The target is a regulatory GntR family protein from Mycobacteriaceae.

Target sequence: MSELYEIRGIGLRSVITDHLFRVGPQTIPDLLDALEYQGFTVAGRPAKTVSDALRWERERGRVRLVRRGKYAPAEMPRTTEQRIHRRAMELRARAGIAAGRDDEHFWDRVALYLD

Starting binder sequence: MTEQEKQEEKAAEEEFEIYYKLAETSPSDLKKYKKLFQKAKKHLKKVYDQLKASGGKSEAFKMLIMLTAELIDLAKKKIKKAKKDLAKNGGKNQ

Predicted starting complex, target first:
């Protein structure tokens, strides 16, 4: 029985803000695609939940609205950026585990790709 | 910040760059998908070597290996779909 990592609240804010700082401007569909790729499910109604998280991050000055529906990184202190990145990486690792990406066949697949 | 932590951040930035380029690539651009597939494989080798150099204990490098393996799978799927679409439509244009 697969139980994907459901992301919400401060964890969701950390992952989407970090993603924006790494890749630049994204739409909400882009962010939803990235979250799925990383192994997450989004609590509640995904587009609304991400929109609410983006609004929170905008209010804190970490994210800016470029135009309708498109968000970009703003500015934050370097220590805050590093803390958010570490948190996002930890959550992405947990999501990968929940998605079964570290199972007994994972390393066989890795070995195949290295060849 | 430690040297290992700097390497982990650089490796994450490189993985996210490849992901972004895959996501923005036109569905019909087989040549670009093949290039990104090879780039993802090279990145996997690099991060795998970095994990071994760290004694196999870096959770960040392990996570990046997981993500990069998924990236390679994504690129393979894009290649397969692009080849299939080209075979259906490209032959009709000739």
């Amino acid at each position: 029985m697969s139980e994907l990592y459901e992301i919400r609240g401060i964890g969701l804010r950390s992952v989407i803000t970090d993603h924006l700082f790494r890749v630049g401007p994204q739409t909400i569909p882009d962010l939803l695609d990235a979250l799925e790729y990383q192994g997450f499910t989004v609590a509640g109604r995904p587009a609304k939940t991400v929109s609410d998280a983006l609004r929170w991050e905008r209010e804190r000055g970490r994210v800016r609205l470029v135009r309708r529906g498109k968000y970009a990184p703003a500015e934050m202190p370097r220590t805050t950026e590093q803390r958010i990145h570490r948190r996002a990486m930890e959550l992405r690792a947990r999501a990968g585990i929940a998605a079964g990406r570290d199972d007994e066949h994972f390393w066989d697949r890795v070995a195949l790709y290295l060849d | 910040m430690t040297e290992q932590e700097k390497q982990e951040e650089k490796a994450a930035e490189e993985e996210f760059e490849i992901y972004y380029k895959l996501a923005e690539t036109s569905p019909s651009d087989l040549k670009k998908y093949k290039k990104l597939f090879q780039k993802a494989k090279k990145h996997l080798k690099k991060v795998y070597d970095q994990l071994k150099a760290s004694g196999g204990k870096s959770e960040a490098f392990k996570m990046l290996i997981m993500l990069t393996a998924e990236l390679i799978d994504l690129a393979k799927k894009k290649i397969k779909k692009a080849k299939k679409d080209l075979a259906k439509n490209g032959g009709k244009n000739q």

The structures and binding effects described here, however plausible, are computed predictions and have not been measured.

## Variant 1

What happens when the binder changes A to T at position 12, M to F at 63 and L to H at 67? A12 rests on target M89, M63 on target M89, R92 and A93, and L67 on target Y37 and Q38.

Result: The replacements are predicted to impair binding, so the starting design remains the running best. The variant cannot be placed reliably on the target, leaving the cause open.

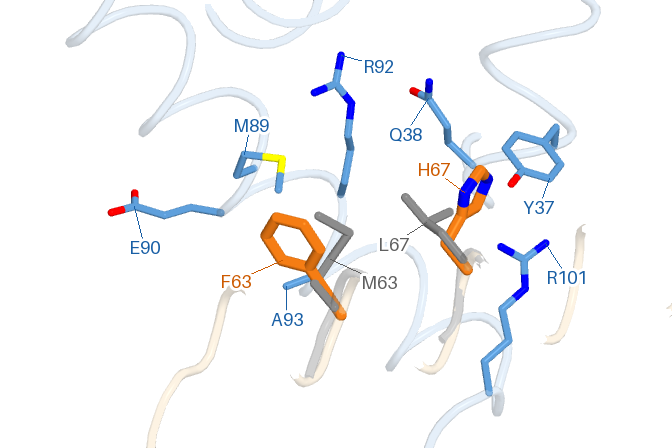
L to H at 67 and M to F at 63, overlaid on the earlier pose, with old side chains gray, new ones orange and target residues including Y37, M89 and R92 blue. Dashes in these pictures mark polar contacts in a single prediction; only those that persist from model to model count as bonds in the text.

## Variant 2

What about M to I at position 1, I to L at 65 and D to P at 73? M1 grazes target Q82, I65 packs against target F106, W107 and V110, and D73 forms a salt bridge with target R109 and a hydrogen bond with target Y113.

Result: This set is predicted to impair binding, and no dependable complex emerges. Proline removes the charge and may distort the binder's third helix, though its effect is not isolated.

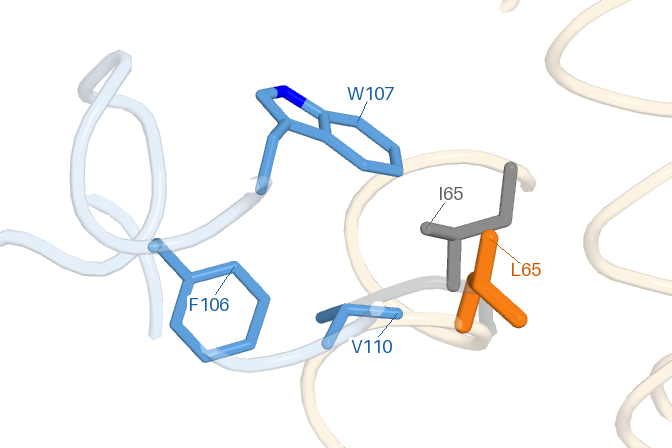
I to L at 65, beside target F106, W107 and V110.

## Variant 3

How does the binder fare with F to W at position 16 and I to E at 72? F16 lies against target R22 and R92, and I72 against target Y113.

Result: The pair is predicted to impair binding, and the binder's placement is uncertain. A charged glutamate may suit the tyrosine ring less than isoleucine does, but the bulkier tryptophan could also contribute.

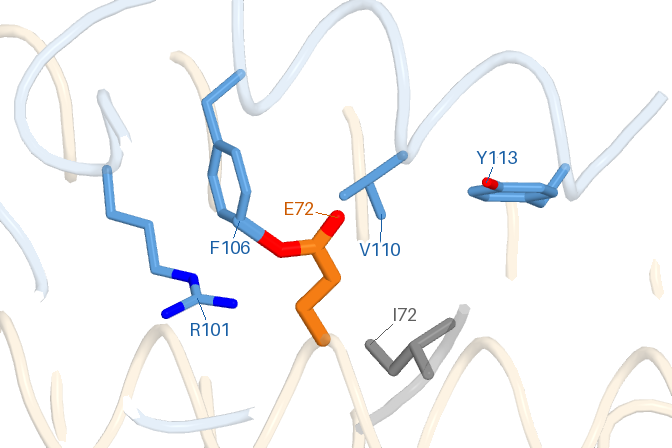
I to E at 72, with target F106, V110 and Y113.

## Variant 4

What follows from L to Y at position 51, M to I at 63 and A to V at 69? L51, in the second helix, only brushes target W107. In the third, M63 meets target M89, R92 and A93, and A69 meets target Y113.

Result: Together these are predicted to improve binding greatly, and all three carry forward in the new running best. Y51 packs against target W107, I63 against target E90, A93 and R94, and V69 against target F106 as well as Y113. The binder shifts, its first helix giving up contacts with target H19 and Y37 and gaining ones with R78, H85 and R86. Fuller packing against the target's aromatic rings is a plausible reason, but no single replacement can take the credit.

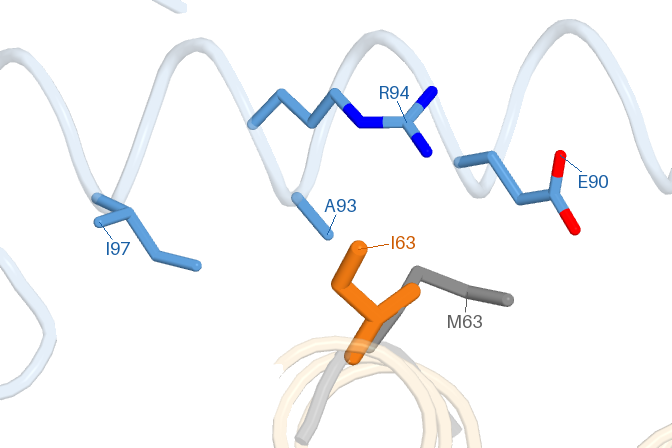
M to I at 63, with the old binder overlaid on the new pose near target E90, A93, R94 and I97.

## Variant 5

What is the effect of E to H at position 9, E to D at 17 and K to S at 76? E9 and E17 form salt bridges with target R86 and R78 respectively, and K76 leans on target Y113.

Result: Predicted binding is about the same, and the running best stands. H9 and S76 make no lasting contact, but binder D17 and E13 now pair with target R86, which may offset the losses.

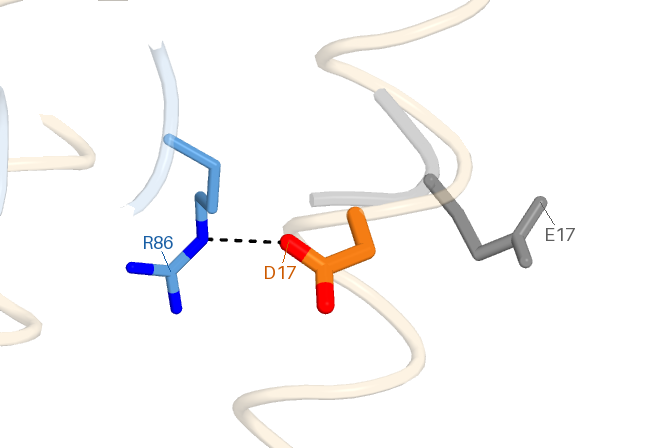
E to D at 17, with the old binder overlaid on the new pose near target R86.

## Variant 6

What if the first helix changes F to L at position 16 and E to T at 17? F16 nestles among target R78, E81, Q82 and H85, while E17 pairs with target R78.

Result: This is predicted to impair binding severely. Neither new residue holds a contact, and binder E9 and A12 lose target R86. Removing a broad ring and its neighbouring charge together probably loosens this helix from the target.

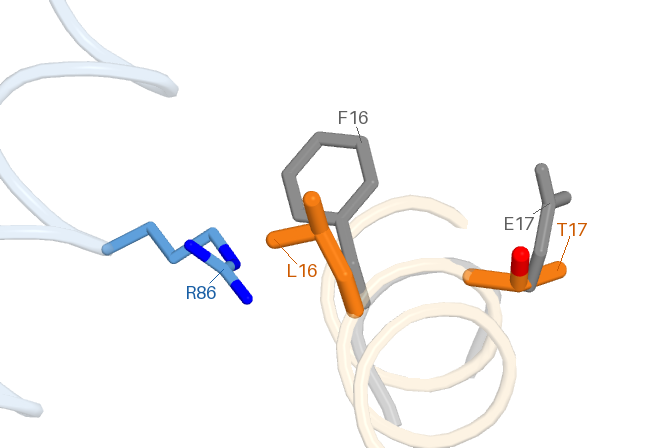
F to L at 16 and E to T at 17, with the old binder overlaid on the new pose and target R86 shown.

## Variant 7

How do E to Q at position 9 and Y to W at 48 compare with the running best? E9 pairs with target R86, and Y48 covers target W107, V110 and L114.

Result: They are predicted to impair binding. Q9 has no stable partner, and W48 keeps target W107 and L114 but loses V110. Since variant 5 tolerates losing E9, a poorer fit of tryptophan is the likelier cause.

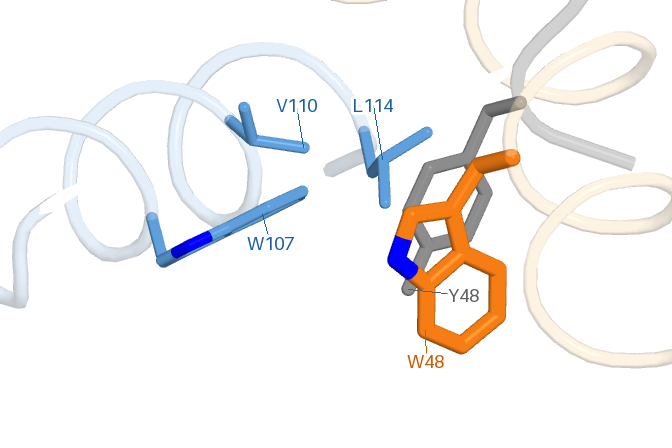
Y to W at 48, beside target W107, V110 and L114.

## Variant 8

What comes of E to Q at position 13 and Y to R at 20? E13 just reaches target Q82, and Y20 lies against target R78 and E81.

Result: The variant is predicted to impair binding greatly. Q13 meets target R86, but R20 finds no steady partner, and binder E9, A12 and E15 lose contacts. Arginine may be a poor substitute for a ring beside the positive target R78.

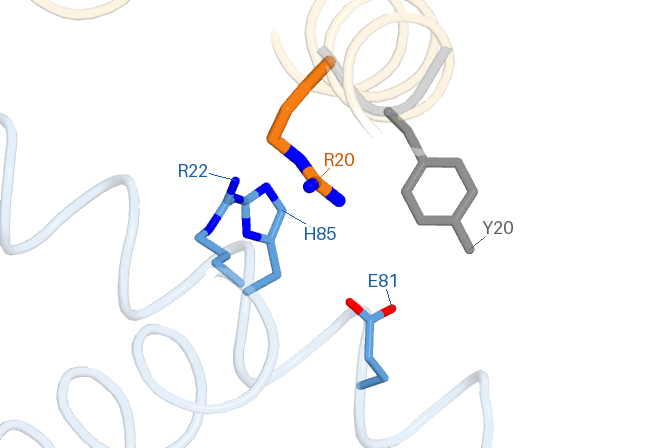
Y to R at 20, with the old binder overlaid on the new pose near target R22, E81 and H85.

## Variant 9

What do K to F at position 62 and E to D at 70 do? K62 touches target I97 and W107 and forms a salt bridge with target D102, while E70 rests on target M89.

Result: They are predicted to impair binding. F62 packs against target I97, D102, F106 and W107, while the shorter D70 only skims target R22. The added hydrophobic contact apparently does not repay the lost charge pair and reach.

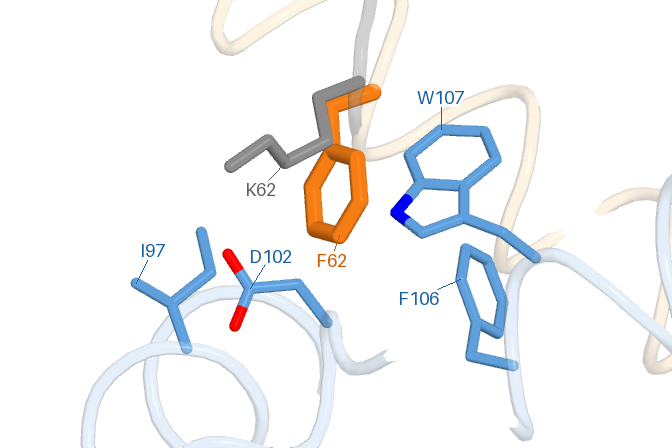
K to F at 62, among target I97, D102, F106 and W107.

## Variant 10

What about Y to W at position 20 with E to L at 70? Y20 contacts target R78 and E81, and E70 contacts target M89.

Result: This pairing is predicted to impair binding sharply. W20 keeps the same partners, but L70 has no lasting contact and binder I63 loses target E90 and R94. That suggests a cost at position 70, without clearing the tryptophan.

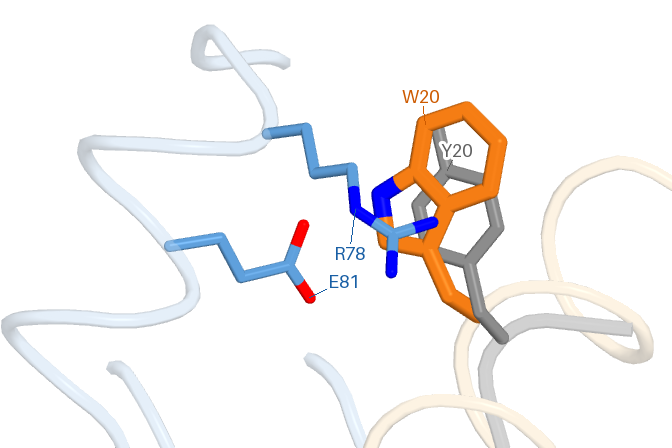
Y to W at 20, beside target R78 and E81.

## Variant 11

How does the design respond to S to N at position 54, I to L at 72 and D to E at 73? S54 has no regular target contact, I72 touches target Y113, and D73 bonds with target R109 and Y113.

Result: These replacements are predicted to impair binding greatly. N54 stays unengaged and L72 still meets target Y113. E73 keeps the salt bridge but loses the hydrogen bond to the tyrosine, so aspartate's shorter length may matter.

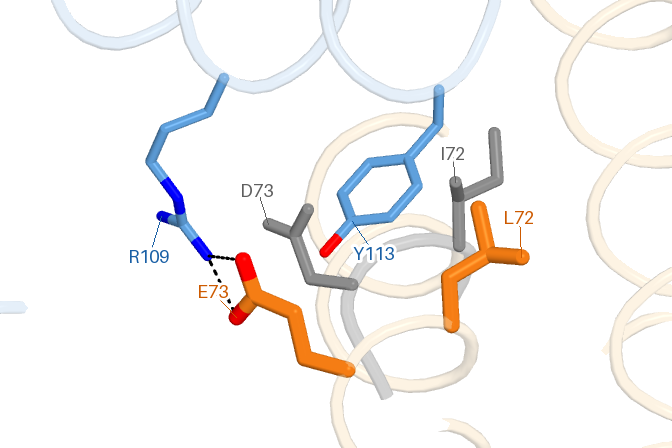
D to E at 73 and I to L at 72, beside target R109 and Y113.

## Variant 12

What happens with L to A at position 67 and I to L at 72? Both sit in the third helix, L67 against target M89 and I72 against target Y113.

Result: The pair is predicted to improve binding and carries forward in the new running best. Both residues keep their partners, while binder E15 gains packing with target H85, binder Y19 a hydrogen bond to target D18, and binder F37 contact with target Y113. Some other contacts lapse. The smaller alanine may let the helices settle better, though neither replacement is tested alone.

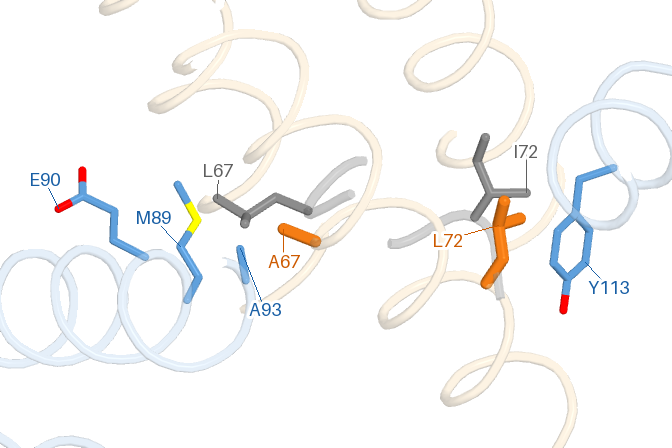
L to A at 67 and I to L at 72, with target M89, E90, A93 and Y113.

## Variant 13

What follows from E to M at position 15 and E to L at 70? E15 hydrogen-bonds to target H85, and E70 now forms a salt bridge with target R92.

Result: The change is predicted to impair binding severely. M15 makes no stable contact, L70 merely grazes target Y37, Q38 and G39, and the binder shifts, taking its F16 away from target R78, E81 and Q82. The glutamates may help set its orientation.

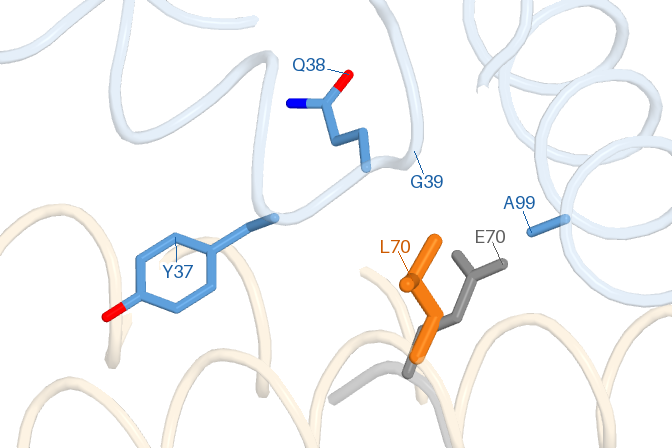
E to L at 70, with the old binder overlaid on the new pose near target Y37, Q38 and G39.

## Variant 14

What is the effect of E to T at position 13, Y to L at 19 and L to A at 64? E13 brushes target Q82 and R86. Y19 hydrogen-bonds to target D18 and lies against target F21, R22 and H85, while L64 touches target M89.

Result: Binding is predicted to stay much the same, so the running best is kept. T13 remains marginal and A64 loses contact. L19 gives up target D18 but retains the other packing, which may be what counts here.

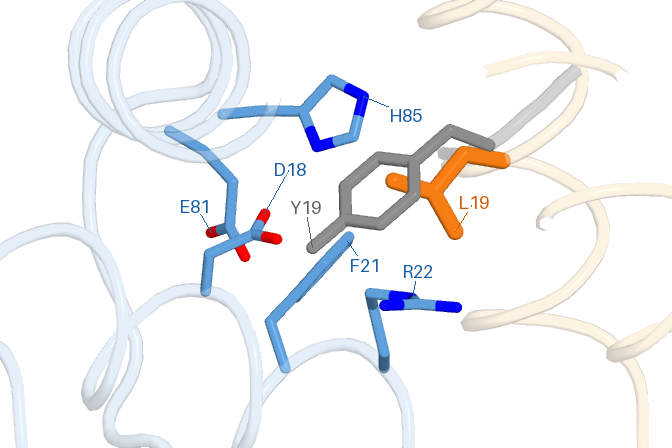
Y to L at 19, with target D18, F21, R22 and H85.

## Variant 15

What if the binder changes Y to F at position 19 and E to D at 59? Y19 hydrogen-bonds to target D18, and E59 forms a salt bridge with target R94.

Result: Little change in binding is predicted, and neither replacement is kept. F19 packs against target D18, F21, R22 and H85, while D59 has no steady partner. The hydroxyl and this salt bridge both appear dispensable.

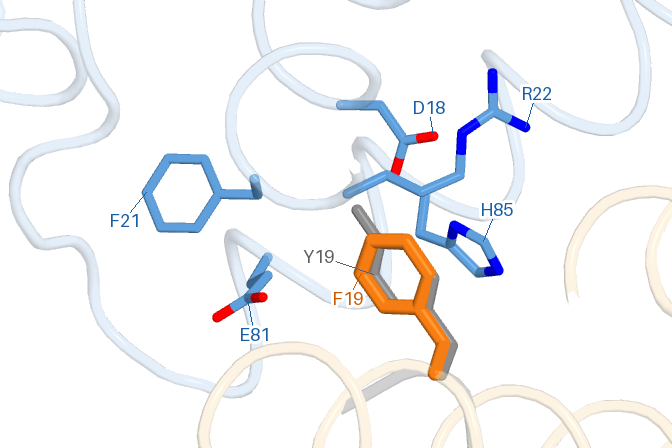
Y to F at 19, with target D18, F21, R22 and H85.

## Variant 16

How do L to E at position 72 and L to F at 74 fare? L72 rests on target Y113, and L74 lightly touches target R22.

Result: They are predicted to impair binding greatly. E72 still meets target Y113, but binder F37 loses that contact and F74 has no lasting partner. As in variant 3, a charge at 72 may disturb hydrophobic packing around the tyrosine.

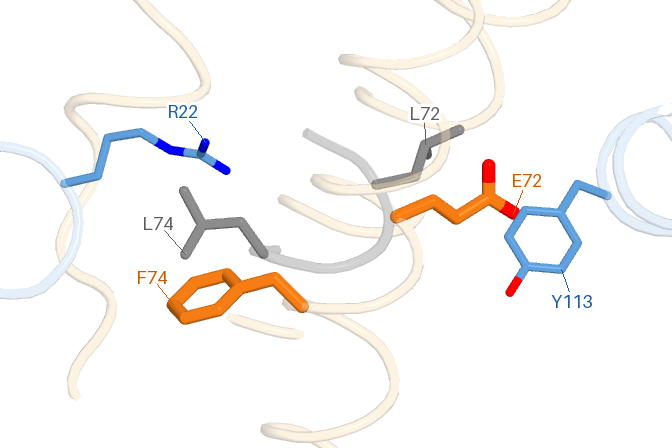
L to E at 72 and L to F at 74, with target R22 and Y113.

## Variant 17

What comes of E to Q at position 13, K to F at 62 and M to K at 66? E13 skims target Q82 and R86, K62 pairs with target D102, and M66 lies among target A93, G96, I97 and F106.

Result: The set is predicted to impair binding. Q13 hydrogen-bonds to target Q82, F62 trades the salt bridge for aromatic contacts, and K66 keeps only target A93 and F106. The lost charge pair and a lysine in a nonpolar patch are both plausible causes.

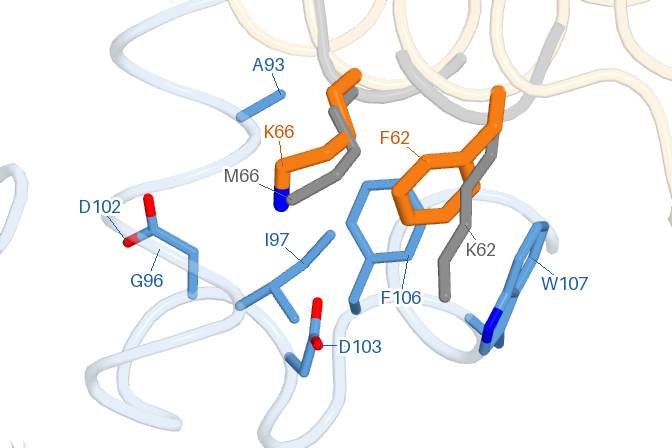
M to K at 66 and K to F at 62, with target A93, I97, D102, F106 and W107.

## Variant 18

What about Y to R at position 20 with M to K at 66? Y20 packs against target F21, R78 and E81, and M66 against target A93, G96, I97 and F106.

Result: This combination is predicted to impair binding severely, and no reliable bound arrangement is found. Both replacements put positive charge where an uncharged side chain packs, a likely cost consistent with variants 8 and 17.

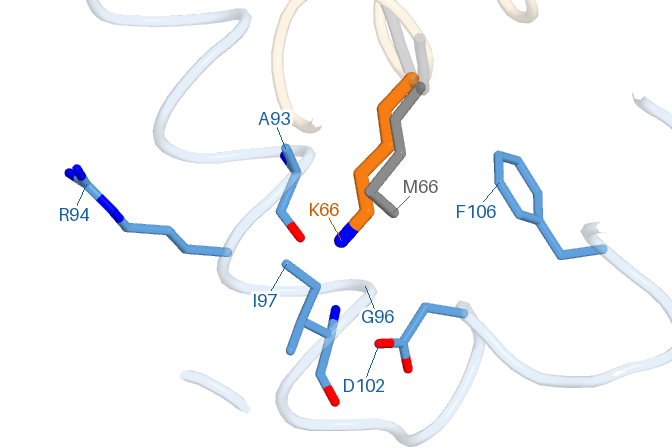
M to K at 66, overlaid on the earlier pose near target A93, G96, I97 and F106.

## The overall best and what the target wants

Variant 12 is the overall best and is predicted to improve binding greatly over the start, with a confidently modelled interface. It carries L to Y at position 51, M to I at 63, L to A at 67, A to V at 69 and I to L at 72.

Final binder sequence: MTEQEKQEEKAAEEEFEIYYKLAETSPSDLKKYKKLFQKAKKHLKKVYDQYKASGGKSEAFKILIMATVELLDLAKKKIKKAKKDLAKNGGKNQ

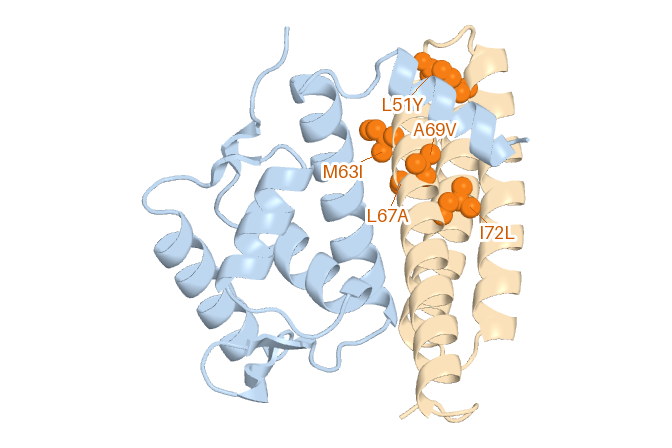
The whole final complex, with the target pale blue, the binder pale orange and side chains that differ from the start as orange spheres.

The predictions favor hydrophobic cover for target F106, W107, V110, Y113 and L114, supplied by binder Y48, Y51, I65, V69 and L72. Along the target helix from M89 to I97, they favor nonpolar binder residues: I63, M66 and a small A67. In the binder's first helix, the rings of F16 and Y20 suit the surface around target R78 and E81, while position 19 accepts tyrosine, phenylalanine or leucine.

Around this packing, the favored designs keep binder K62 by target D102, binder D73 by target R109 and Y113, and glutamates at binder positions 15 and 70. Binder positions 9, 13, 59, 64 and 76 appear more forgiving.

Because replacements always come in groups, advice on single positions is inference. With that limit, the predictions argue against charge at binder positions 20, 66 and 72, leucine at 16, tryptophan at 16, 20 or 48, phenylalanine at 62, and changing the length or charge of the acids at 70 and 73.